User: A phenylalanine is the lone aromatic residue at this site on HypA, a hydrogenase nickel incorporation protein from Gammaproteobacteria.

Target: MHEQSLIKNLIEKIRQLSADEDGKVVGVKLRLGALAHISPSHLREHFEQEIFGTALEGLRLEIEVLTDIHHAEAQDIVLENLQFEARDGQ

Starting minibinder: SRWLSAEVFAPAAAGATVTILEVRPNEVIFRYGGRRYRFRLPEEAEVEGEVRVTVEVERLPDGRVMLRITFEFLSPEEVAALQ

A model of the two together, with the target as the first chain:
Amino acid sequence: MHEQSLIKNLIEKIRQLSADEDGKVVGVKLRLGALAHISPSHLREHFEQEIFGTALEGLRLEIEVLTDIHHAEAQDIVLENLQFEARDGQ
Amino acid sequence: SRWLSAEVFAPAAAGATVTILEVRPNEVIFRYGGRRYRFRLPEEAEVEGEVRVTVEVERLPDGRVMLRITFEFLSPEEVAALQ
Repeated sequence: MHEQSLIKNLIEKIRQLSADEDGKVVGVKLRLGALAHISPSHLREHFEQEIFGTALEGLRLEIEVLTDIHHAEAQDIVLENLQFEARDGQ
Repeated sequence: SRWLSAEVFAPAAAGATVTILEVRPNEVIFRYGGRRYRFRLPEEAEVEGEVRVTVEVERLPDGRVMLRITFEFLSPEEVAALQ
């Protein structure tokens, strides 16, 4: 699996969730598996490249790095948490 | 089980609690402080077992609340073990 493809799929999931009329996404937390094919710095760089110029630009990205190679999600990048600010008008 | 959480920073409403209005396979609708909130899962999210949804309210130091929505995804095996 290409890392760009994985990151684009993750961002599309976030984008679908952020289309919610109740708020704007202001924060995202990801869990990075110990055996994933990307470093935390490369993950951050590619993620920020993909959201630049989009409605997601400027969101706060937090990356939790797992070290346990036997973890069930050791090869994965997992969306763990989203943070929203409520919009006026509802 | 797997789970996903979302946190919504919203105006506090004195004396208000959360009322769950609807829970659907892909969506929760609830009310807090006279406002209706909707959180929808991605369309590709598939639920073969059971989804448990909770909404909690936490007062923040700045006078807002954090509405924490937690989806817990239980496999059919996990559901069976609870019975």

How do they meet?

Advisor: That residue, target F84, lies in a strand that pairs with binder strand 1 through the backbones of binder S5, E7 and F9. Binder F39, on strand 4, rests against target F84 and L17. All structures and binding effects here are computed and would need experiments to confirm them. Each mutant is built on the baseline, the best design so far, and compared with it.

User: What do the binder changes R35I and Y37E do?

Advisor: The modelled interaction gets much weaker. On strand 4, R35 hydrogen-bonds to the target's R87 backbone, and Y37 grazes target D22 and A86. The mutant has no reliable placement, so neither change can be singled out.

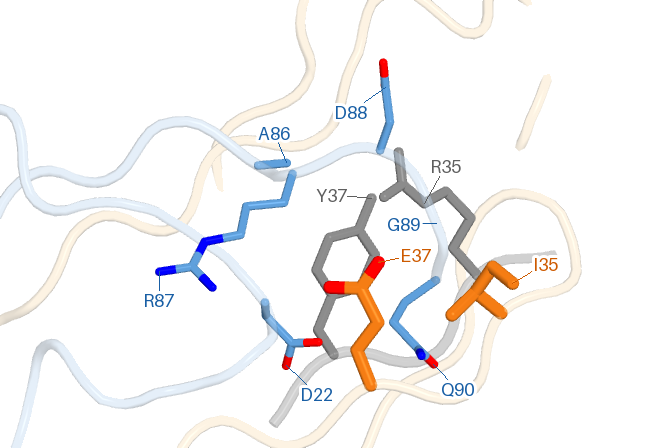
R35I and Y37E overlaid on the baseline pose near target D22, A86 and R87, with old side chains gray, new ones orange and target residues blue. Each close-up shows one of several predicted models, with close polar atoms joined by dashes; the text follows the consensus of the predictions, so the two can differ.

User: And A10L with A45E?

Advisor: They give a much stronger modelled interaction and a new baseline. Position 10, on strand 1, skims target A86 either way, and helix position 45 has no steady contact. Binder Y37 settles against target A86, but the contacts hardly explain so large a gain.

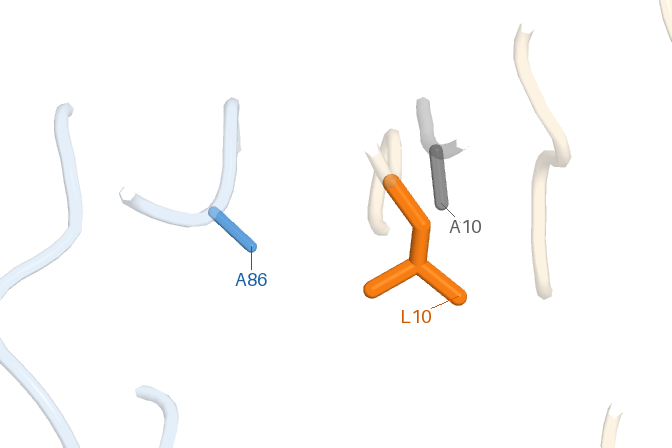
A10L beside target A86.

User: W3M and P11H?

Advisor: The modelled interaction holds level, so the baseline stays. Either residue at position 3 brushes target L79 and E80. In the loop, histidine lies closer against target D88 than proline does, without net benefit.

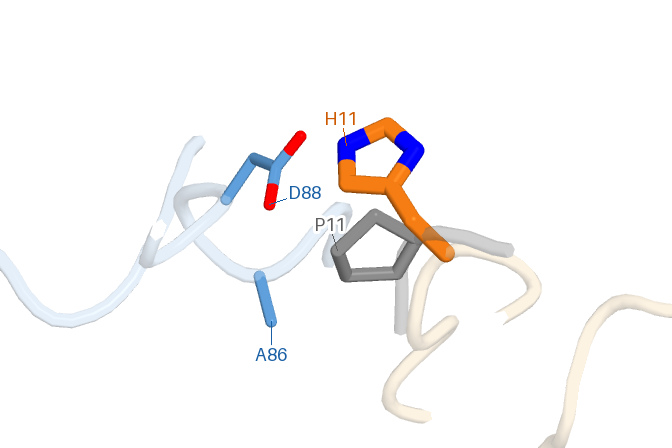
P11H near target A86 and D88.

User: What about E7I with V8L?

Advisor: The modelled interaction weakens sharply. E7 pairs with the backbone of target L82 and F84 and hydrogen-bonds to Q83. In an altered pose, I7 keeps only the L82 bond and leans on target E21 and F84, while position 8 moves from target F84 and A86 to N81. Disrupted strand pairing is a likely cause.

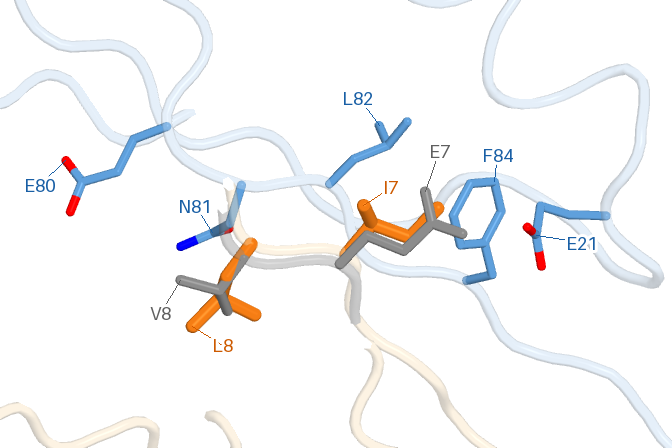
E7I and V8L near target E21, N81 and F84, with the old binder overlaid on the new pose.

User: P11K and Y37P?

Advisor: A far weaker modelled interaction results, with no dependable pose. In the baseline, P11 grazes target A86 and D88, and Y37 rests on A86. Proline lacks a backbone NH and may distort strand 4, though its effect is not isolated.

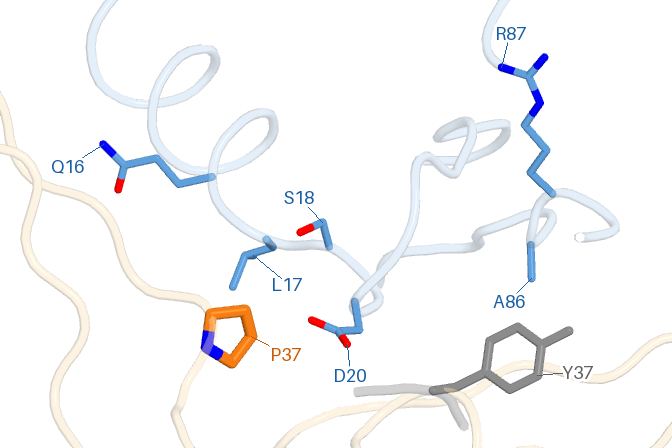
Y37P overlaid on the baseline pose near target D20, A86 and R87.

User: How about W3H with R35K?

Advisor: The modelled interaction gets stronger, and both changes carry forward. H3, like tryptophan, only brushes target L79 and E80. K35 trades arginine's bond to the target's R87 backbone for a salt bridge with target D22, and binder A6 meets target F84. The charge pairing may help, but either change could be responsible.

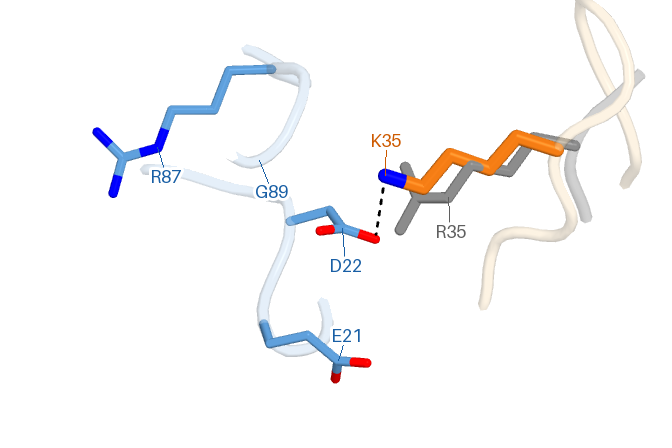
R35K among target E21, D22 and R87.

User: F39I and P42V?

Advisor: These weaken the modelled interaction. F39 lies against target L17 and F84, and loop residue P42 against target Q16 and L17. Isoleucine merely grazes target E21, and valine has no steady partner. Losing this nonpolar cover apparently outweighs new salt bridges from binder R2 and E46 to target E73 and K13, respectively.

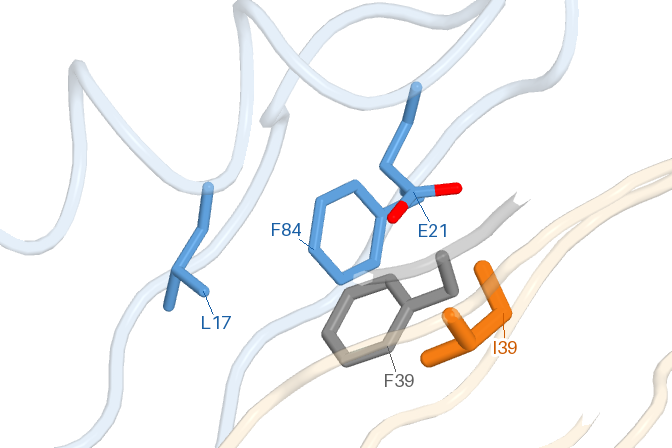
F39I with target L17, E21 and F84.

User: R2I with Y37R?

Advisor: The modelled interaction becomes much weaker, and the pose is uncertain. Baseline R2 only skims target E73, whereas Y37 sits on target A86. Every mutant replacing Y37 fares this badly, suggesting that the ring matters, although each carries a second change.

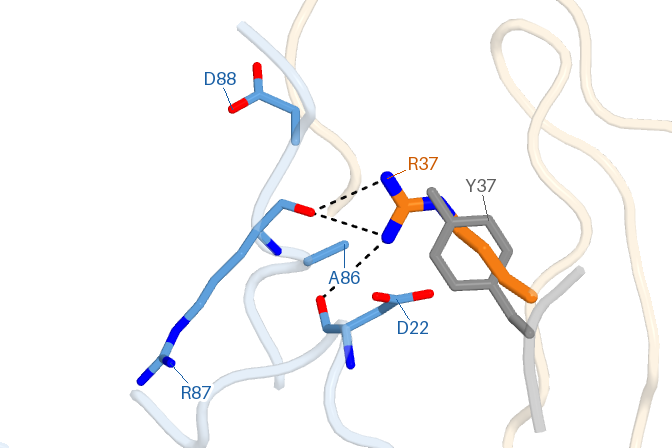
Y37R near target D22, A86 and R87.

User: What does E7D do alone?

Advisor: It leaves the modelled interaction about the same. Aspartate preserves the backbone pairing with target L82 and F84, touching Q83 instead of hydrogen-bonding to it, so that bond seems dispensable. Binder R64 gains a salt bridge to target E85, while binder V8 leaves target F84.

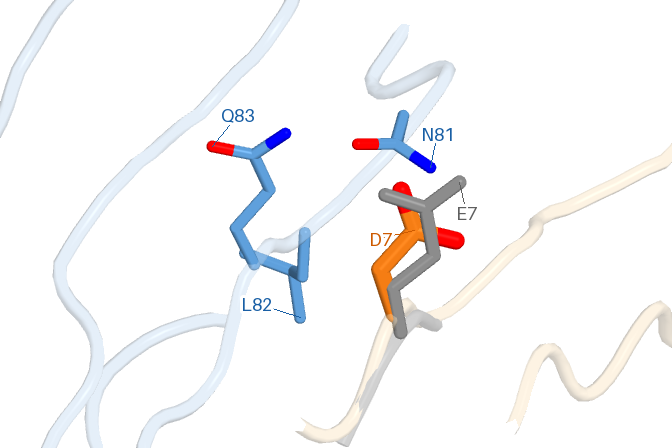
E7D beside target N81, L82 and Q83.

User: E7Y and K35H?

Advisor: Here the modelled interaction is much weaker. The pose shifts, with Y7 reaching target E21 and lying against F84, but losing the bonds to Q83 and the F84 backbone. H35 loses the salt bridge to target D22. The resemblance to the E7I mutant suggests that bulky, less polar residues here favor another arrangement.

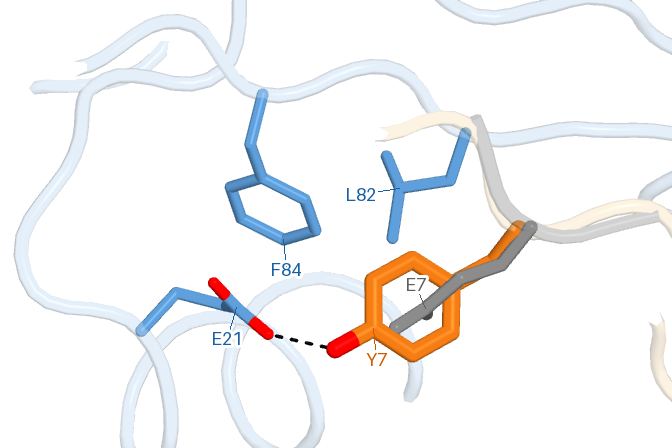
E7Y near target E21, L82 and F84, with the old binder overlaid on the new pose.

User: And A6I?

Advisor: This single change strengthens the modelled interaction and joins the baseline. Alanine contacts target F84, whereas isoleucine lightly touches target L17 and L82. Binder R2 now rests on target E73 and V78, and binder S5 bonds to the target's E80 backbone. Some contacts of binder S5, V8 and F39 disappear, so the gain may reflect a reseating of strand 1.

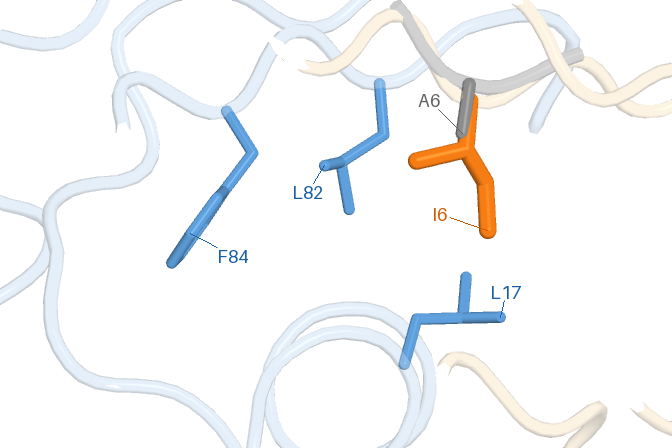
A6I among target L17, L82 and F84.

User: P42T?

Advisor: The modelled interaction is essentially unchanged. Proline touches K13, Q16 and L17 on the target helix, and threonine only Q16. That tolerance hints that F39I drives the earlier loss, though valine could behave differently from threonine.

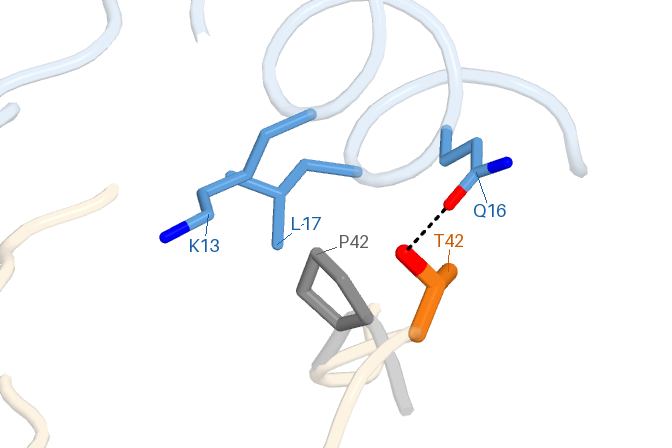
P42T facing target K13, Q16 and L17.

User: R2H with K35Q?

Advisor: Neither a stronger nor a weaker modelled interaction emerges. H2 replaces the salt bridge to target E73 with a hydrogen bond and gives up target V78. K35 only grazes target E21 and D22 in this baseline, and Q35 grazes E21 and G89. Neither positive charge appears essential.

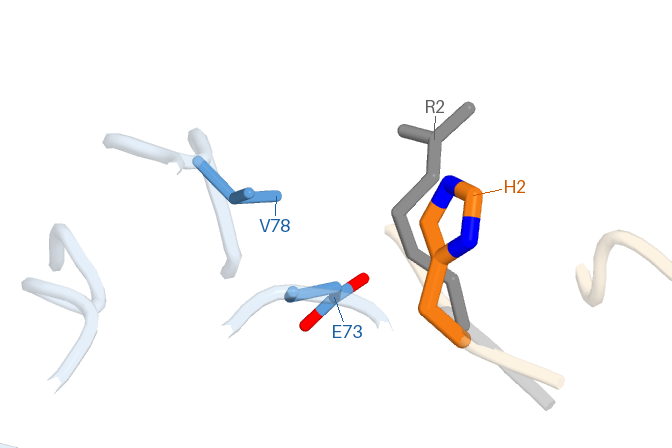
R2H near target E73 and V78.

User: I6M and R38Y?

Advisor: The modelled interaction gets weaker. Methionine makes fuller contact than isoleucine, against target L17 and F84. On strand 4, however, tyrosine loses arginine's salt bridge to target D20, and its backbone bond moves from target E21 to D22. The lost charge pair may be the cost, but other contacts shift too, and neither change is isolated.

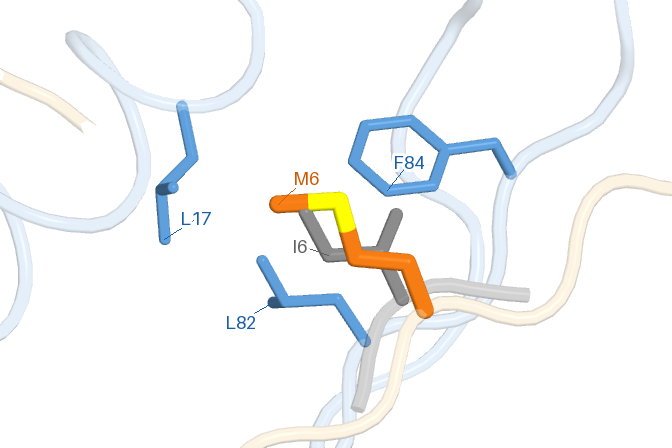
I6M with target L17, L82 and F84.

User: S5T plus R36Q?

Advisor: The modelled interaction stays much as it is. Threonine retains serine's backbone pairing with target E80 and L82, which probably matters more than the extra E80 bond it loses. Position 36 just brushes target E21 either way.

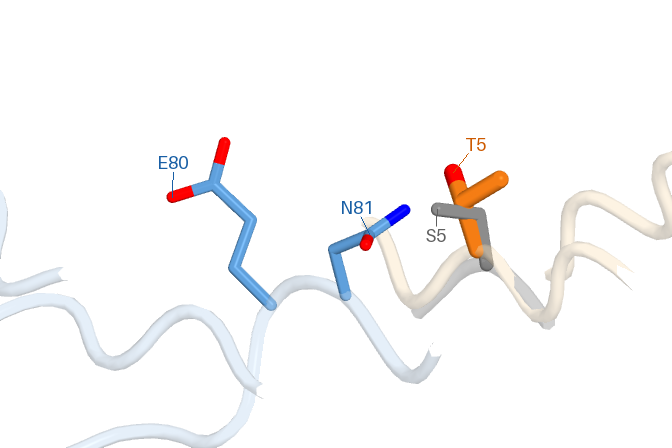
S5T beside target E80 and N81.

User: R40Y?

Advisor: It makes no real difference to the modelled interaction. Both side chains only skim target Q16 and L17, consistent with a peripheral position on strand 4.

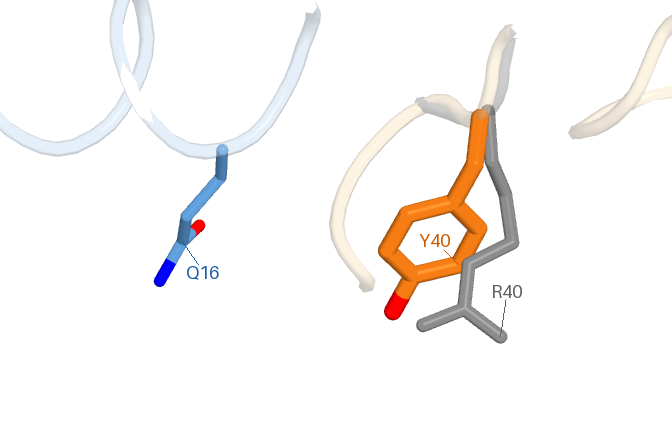
R40Y near target Q16.

User: S5D with E7K?

Advisor: The modelled interaction weakens greatly, leaving no trustworthy pose. Baseline S5 and E7 pair with target E80, L82 and F84. Aspartate might be repelled by E80, or lysine might upset the pairing, but their effects cannot be separated.

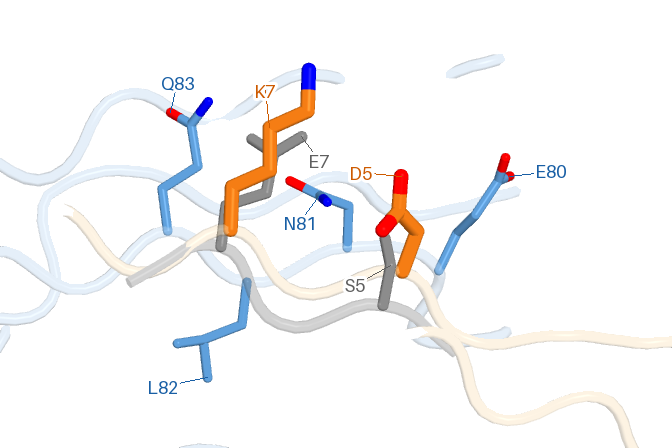
S5D and E7K overlaid on the baseline pose beside target E80, N81, L82 and Q83.

User: Which design comes out best?

Advisor: The one carrying W3H, A6I, A10L, R35K and A45E, whose modelled interaction is much stronger than the start's. In its confidently predicted interface, binder E45 forms a salt bridge with target K13.

Final sequence: SRHLSIEVFLPAAAGATVTILEVRPNEVIFRYGGKRYRFRLPEEEEVEGEVRVTVEVERLPDGRVMLRITFEFLSPEEVAALQ

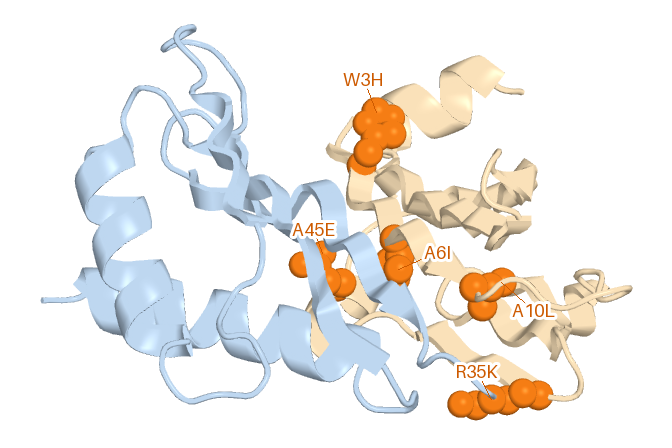
The final complex, with the target pale blue, the binder pale orange and side chains that differ from the start as orange spheres.

User: So what does this target want from a binder?

Advisor: The predictions favor a strand whose positions 5, 7 and 9 pair with the target backbone from E80 to A86. They favor serine or threonine at 5, isoleucine over alanine at 6, and an acidic residue at 7, while F9 is untested.

On strand 4, they favor aromatic Y37 and F39, the latter against target F84, and R38 opposite target D20, though this evidence comes from paired changes. L10 and E45 are worth keeping together, and binder positions 2, 36, 40 and 42 tolerate some variation.

The predictions argue against bulky or positive residues at 7, aspartate at 5, and removing the rings at 37 and 39.